# A minibinder against the molybdopterin synthase catalytic subunit

Our target was the molybdopterin synthase catalytic subunit from unclassified Candidatus Omnitrophota.

Target sequence: MYLTDQPISASDFLSRQPDESCGAVASFIGVVRSHEEECRVKGLYYDSYSSMAEKAIRSIIDEVKGRYEAHEIRVLHRVGWLEVGEVAVAITVTAPHRNEAFAAVRAVVDQIKERVPIWKKEVYADGTSEWMRCDDPAELIHEARRH

Starting binder: LLDLDELMSEEQREELRRLQRRLGFSRREIRVLFKNLINRILDGASREDVVDEAIEYMNAVKKKEVPKAREFAKEMYELAKELAEKERARRQ

Every structure and outcome here came from computation, and none was measured.

## The binder's second helix and its neighbours

Let's begin with Ser26Lys/Asn36Arg, which came out far behind the starting binder in the prediction. The binder's Ser26, in a loop, had no lasting partner, while its Asn36, on helix 2, rested against target Met52 and hydrogen-bonded to the backbone of target Arg115. The mutant could not be placed reliably on the target. Arginine may have been too long for that backbone bond, but the two mutations' effects could not be separated.

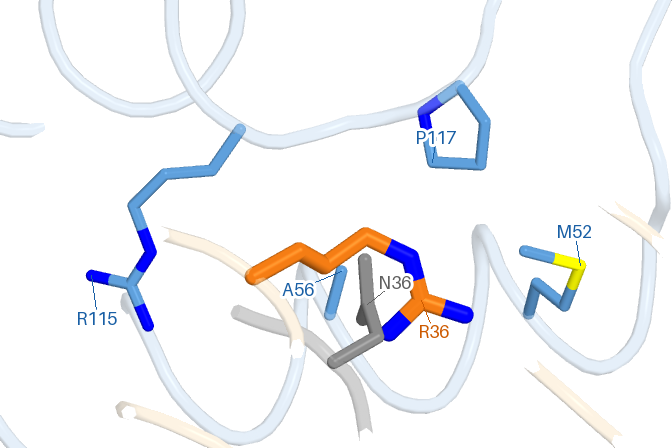
Asn36Arg, with the old side chain in gray, the new one in orange, and target Met52, Ala56, Arg115 and Pro117 in blue. Dashes in these pictures mark polar contacts in a single prediction; the text goes by what most predictions agree on, which may be fewer bonds.

Glu53Tyr, on helix 3, was predicted to destabilize the complex greatly. The glutamate had only grazed target Tyr49, Met52 and Lys55, yet with tyrosine no trustworthy arrangement emerged. Perhaps the ring lacked room, or the negative charge mattered. The starting binder remained the working design.

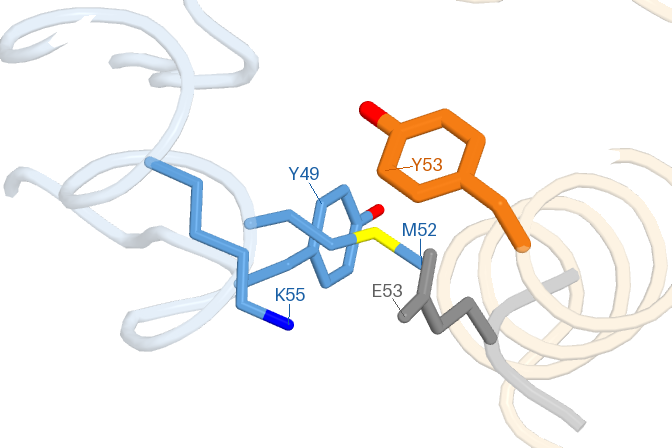
Glu53Tyr beside target Tyr49, Met52 and Lys55.

Arg40Asp, on helix 2, came out far ahead in the prediction and became the working design. Consider the charges: arginine had lain against target Lys55, positive beside positive, whereas aspartate formed a salt bridge with it. Turning repulsion into attraction probably explained the gain. Elsewhere, binder Leu1 picked up contact with target Arg67, and binder Arg27 formed a salt bridge with target Asp136.

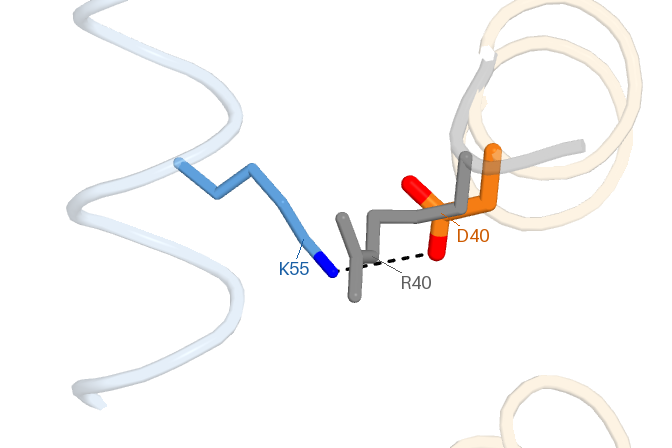
Arg40Asp beside target Lys55.

Glu29Asp, on the same helix, was predicted to stabilize the complex and was carried forward. Keeping the charge but dropping one carbon traded a salt bridge with target Arg133 for a hydrogen bond to target Trp119. Binder Ala60 also met that tryptophan, although binder Arg27 lost its new bridge. The shorter acid may have let helices 2 and 3 settle better around the ring.

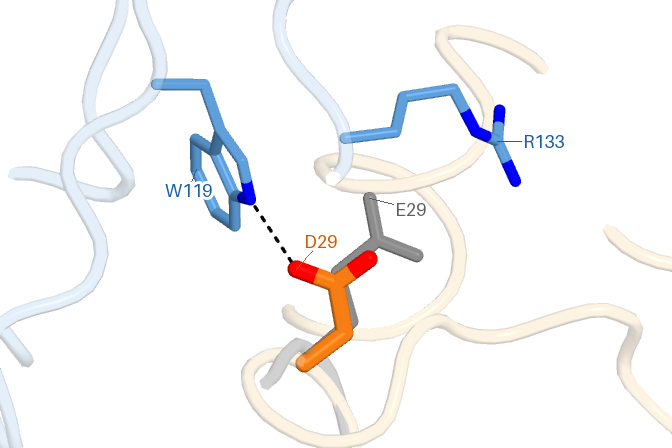
Glu29Asp with target Trp119 and Arg133.

With Arg28Tyr, the design fell far behind in the prediction. From helix 2, arginine had hydrogen-bonded to the backbone of target Lys113, Val116 and Ile118. Tyrosine kept the bonds to Val116 and Ile118, retained a main-chain bond to target Asp135 and added contact with target Cys134, but it lost Lys113. A lone hydroxyl was presumably a poor substitute for arginine's charged fan of hydrogen-bond donors.

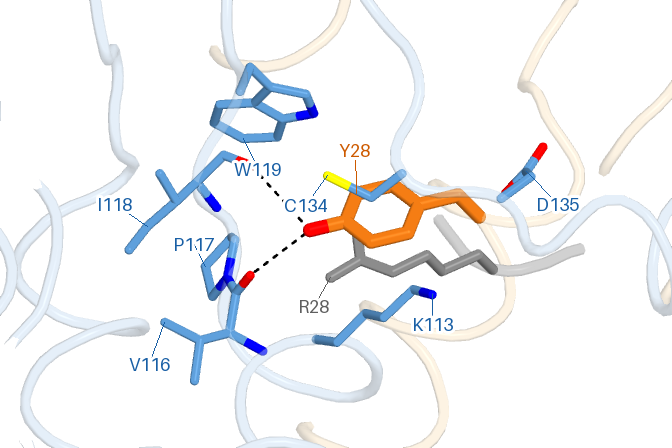
Arg28Tyr among target residues including Lys113, Val116, Ile118, Cys134 and Asp135.

Asp43Asn left the predicted stability about the same and was not kept. Neither side chain engaged the target steadily from this part of helix 2, so the charge apparently mattered little.

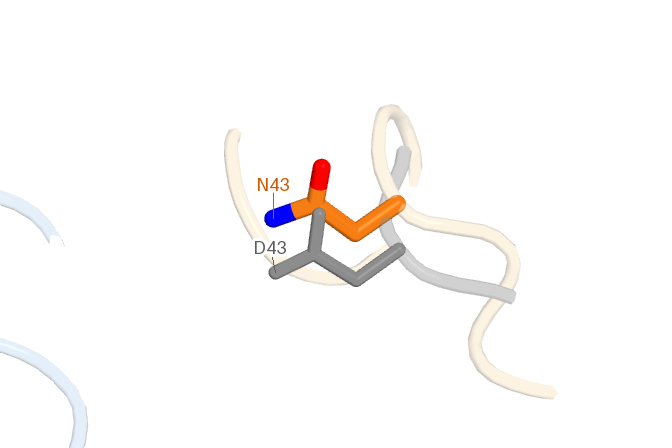
Asp43Asn, with no target residue near enough to draw.

## Around target Met52, Lys55 and Arg115

What about Asn36Leu? It was predicted to destabilize the complex severely. Leucine is close to asparagine in size, but its side chain cannot hydrogen-bond. The link to the backbone of target Arg115 vanished, leaving only glancing contact with that residue and target Met52, Ala56 and Pro117. On helix 3, binder Tyr57 also lost its packing against target Tyr49, and binder Ala60 against target Trp119.

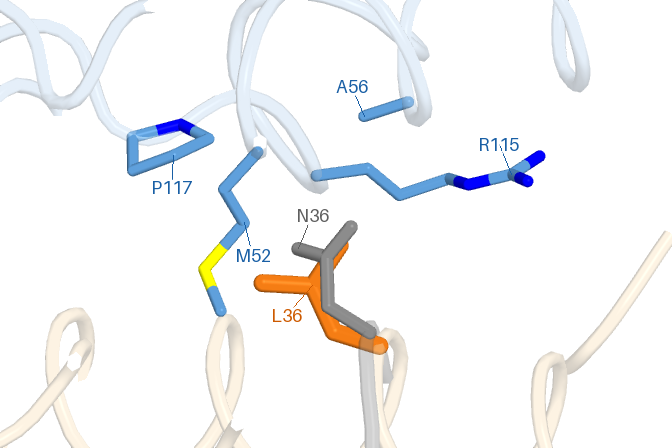
Asn36Leu with target Met52, Ala56, Arg115 and Pro117.

Asn36Ile came out far behind as well, and the prediction gave no dependable placement to inspect. Arginine, leucine and isoleucine had now all appeared here in much poorer designs. I would infer that the site favored a compact amide, able to lie against target Met52 while bonding to the target backbone.

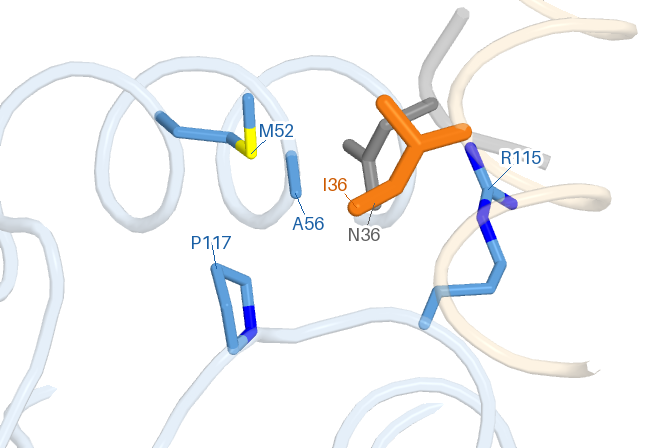
Asn36Ile with target Met52, Ala56, Arg115 and Pro117.

The helix 2 pair Arg27His/Asp40Leu was predicted to destabilize the complex. Histidine preserved arginine's contact with target Asp135 and added a main-chain hydrogen bond to it. Leucine, however, gave up the salt bridge to target Lys55 and found no steady partner. Binder Glu53, which by now also bridged to that lysine, lost its bridge while gaining a hydrogen bond to target Tyr49. The lost charge pairing seemed the likelier cause, though neither mutation was tested alone.

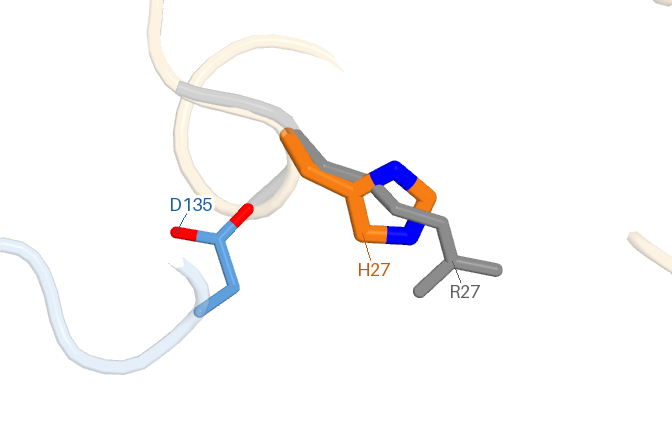
Arg27His beside target Asp135.

Glu53Gln came out behind the working design in the prediction. Glutamate had nestled against target Tyr49 and Met52 and paired with target Lys55; glutamine merely brushed them. Because the two side chains are so alike in shape, this pointed to a role for the negative charge.

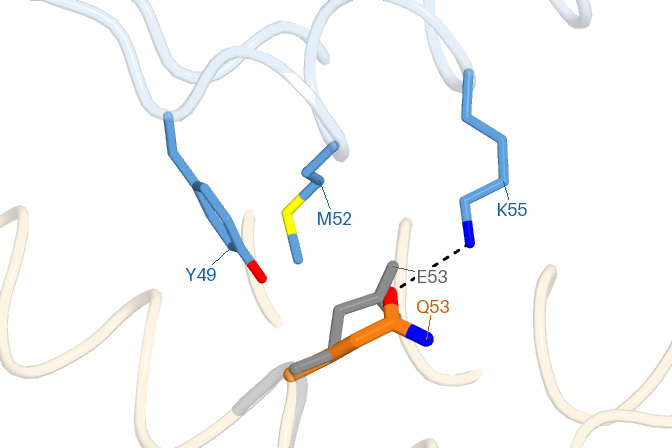
Glu53Gln with target Tyr49, Met52 and Lys55.

## The binder's opening loop and first helix

Glu6Lys made no appreciable difference in the prediction and was left aside. This loop position had no persistent target contact with either charge, which probably explained its tolerance.

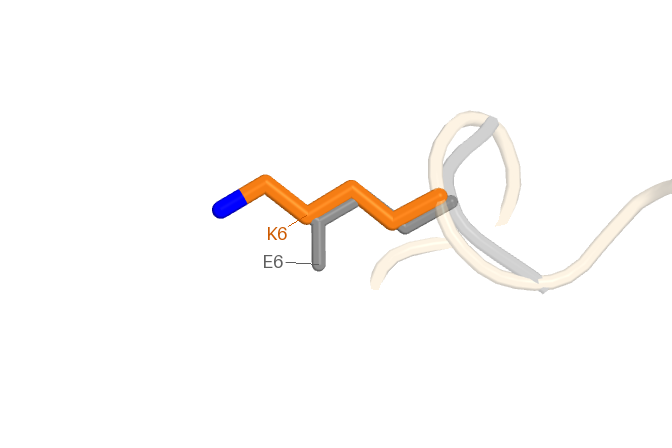
Glu6Lys, with no target residue close enough to show.

Gln12Asp, in helix 1, was predicted to destabilize the complex greatly. Neither residue held a steady contact with the target, so the contacts did not explain this result. Aspartate is a poor helix former and might have disturbed the binder's own fold, but that remained conjecture.

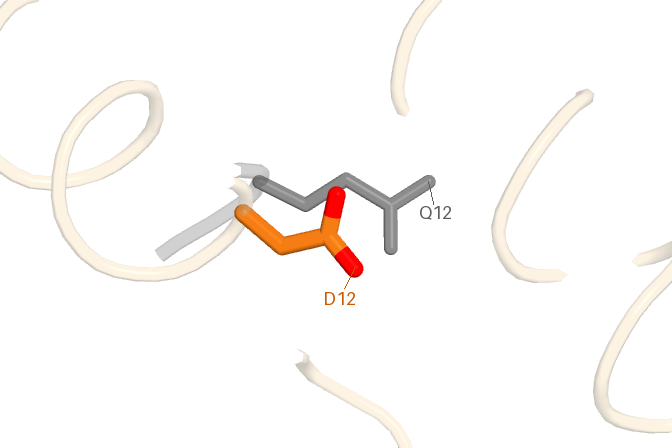
Gln12Asp, with no target residue within drawing range.

## From target Glu114 to Trp119

Val32Gln/Glu53Trp landed far behind in the prediction. Binder Val32, on helix 2, had sat against target Arg115 and Pro117, while binder Glu53 had met target Tyr49, Met52 and Lys55. The mutant yielded no reliable complex. Making a small nonpolar contact polar could have hurt, as could replacing a paired acid with a bulky ring.

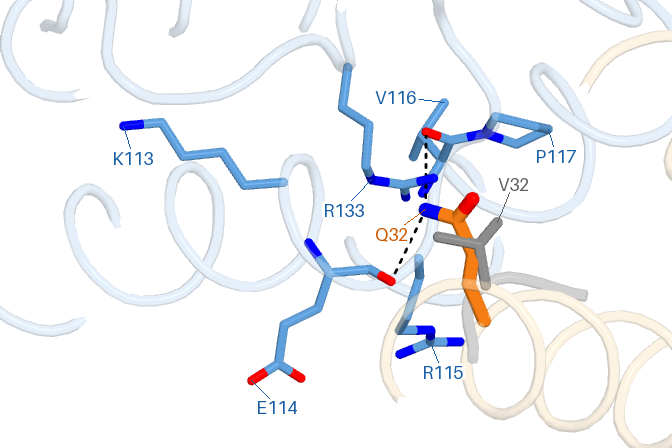
Val32Gln with target Lys113 through Pro117 and Arg133.

Val32Phe, on its own, was predicted to destabilize the complex sharply, again leaving the binder's placement uncertain. Phenylalanine is nonpolar like valine, so size or shape was the likely problem: the space beside target Arg115 and Pro117 may have been too tight for a ring.

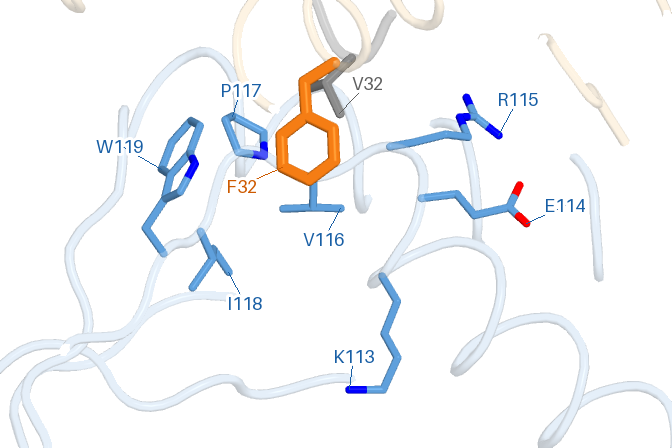
Val32Phe beside the target stretch from Lys113 to Trp119.

Lys35Tyr/Ala60Ile came out ahead in the prediction and became the working design. On helix 2, tyrosine replaced lysine's salt bridge to target Glu114 with a hydrogen bond, and lay against that glutamate as well as target Arg115. On helix 3, isoleucine reached both target Tyr49 and Trp119, where alanine had met only the tryptophan.

Further away, binder Leu1 gained contact with target Val64, and binder Leu2 gained a main-chain hydrogen bond to target Glu63 and contact with target Arg115. Binder Lys63 lost its salt bridge to target Asp47. Broader packing plausibly outweighed the lost bridges, but neither mutation could be credited alone.

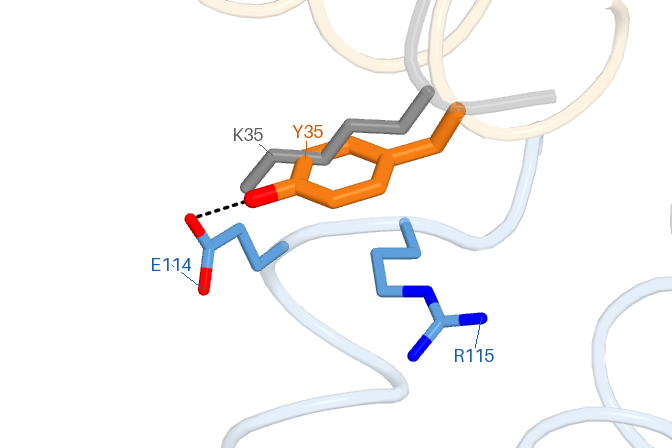
Lys35Tyr with target Glu114 and Arg115.

Ile60Phe finished about level in the prediction, so isoleucine stayed. The ring kept target Tyr49 and Trp119 and also reached target Ser48, while the bridge from binder Lys63 to target Asp47 returned. However, binder Glu53 lost its bridge to target Lys55, and binder Glu56 its packing against target Tyr49. Gains and losses seemingly cancelled.

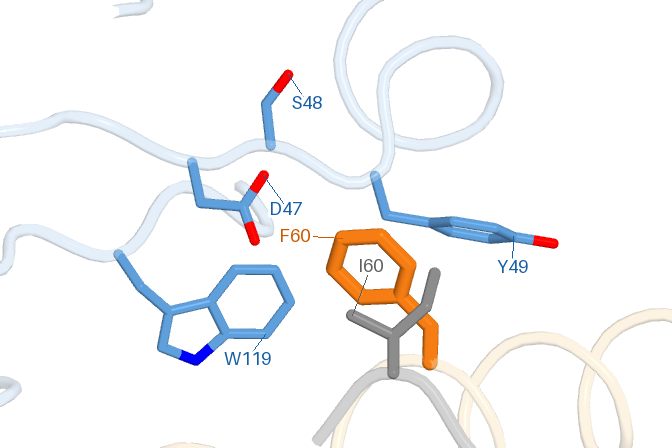
Ile60Phe with target Asp47, Ser48, Tyr49 and Trp119.

## Around target Glu63

Asn39Asp, on helix 2, left predicted stability essentially unchanged and was not adopted. Asparagine had only skimmed target Ser59, Glu63 and Arg115. Aspartate formed a salt bridge with that arginine but also sat near the glutamate's negative charge, so repulsion may have offset attraction.

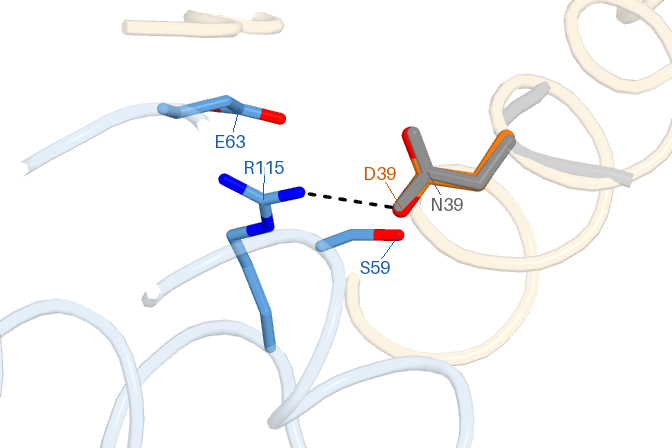
Asn39Asp with target Ser59, Glu63 and Arg115.

Leu1Val came out neither ahead nor behind in the prediction, and leucine was retained. At the tip of the binder's opening loop, both side chains lay against target Glu63, Val64 and Gln111, suggesting that either nonpolar residue sufficed.

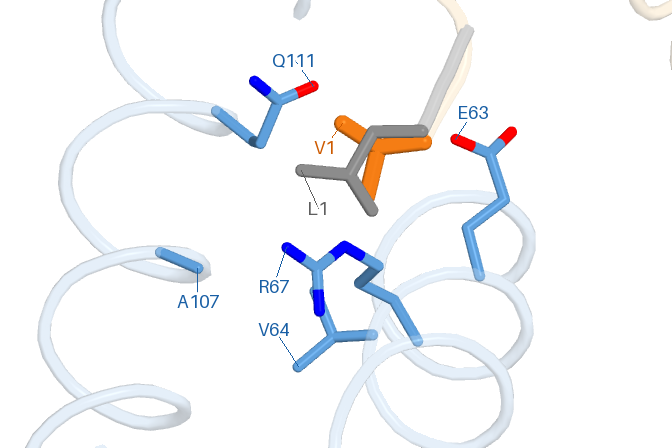
Leu1Val with target Glu63, Val64, Arg67, Ala107 and Gln111.

## The interface as a whole

The best design overall carried Glu29Asp/Lys35Tyr/Arg40Asp/Ala60Ile. It came out far ahead of the starting binder in the prediction, with a confidently modelled interface.

Final sequence: LLDLDELMSEEQREELRRLQRRLGFSRRDIRVLFYNLINDILDGASREDVVDEAIEYMNIVKKKEVPKAREFAKEMYELAKELAEKERARRQ

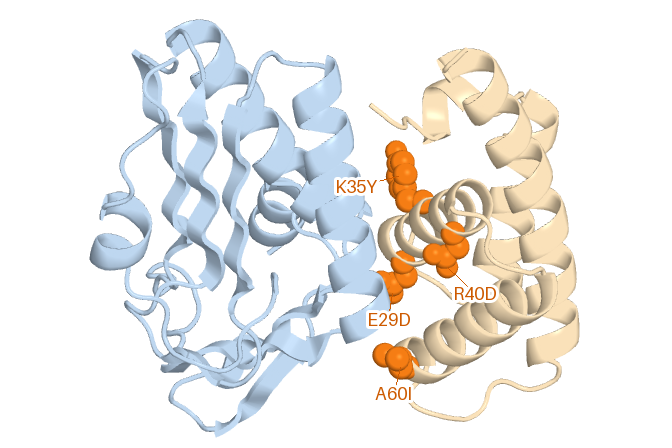
The whole final complex, with the target in pale blue, the binder in pale orange and the side chains that differ from the start as orange spheres.

So what did this target want from a binder? Along its backbone from Lys113 to Ile118, the predictions favored well-fitted hydrogen-bond donors, binder Arg28 and Asn36, with the small, nonpolar Val32 between them. Near target Lys55 they favored negative charge, supplied by binder Asp40 and Glu53.

Around target Tyr49 and Trp119, the favored binder offered a short acid at position 29 and packing from its Tyr57, Val61 and either isoleucine or phenylalanine at 60. The larger residue at 60 was favored together with binder Tyr35, which faced target Glu114 and Arg115.

The predictions argued against arginine at binder position 40, tyrosine at 28, a bulky ring at 32, nonpolar replacements at 36, losing the acid at 53 and, for unclear reasons, aspartate at 12. Above all, they favored matching the target's local charge and preserving the hydrogen bonds to its backbone, with bulk added only where there appeared to be room.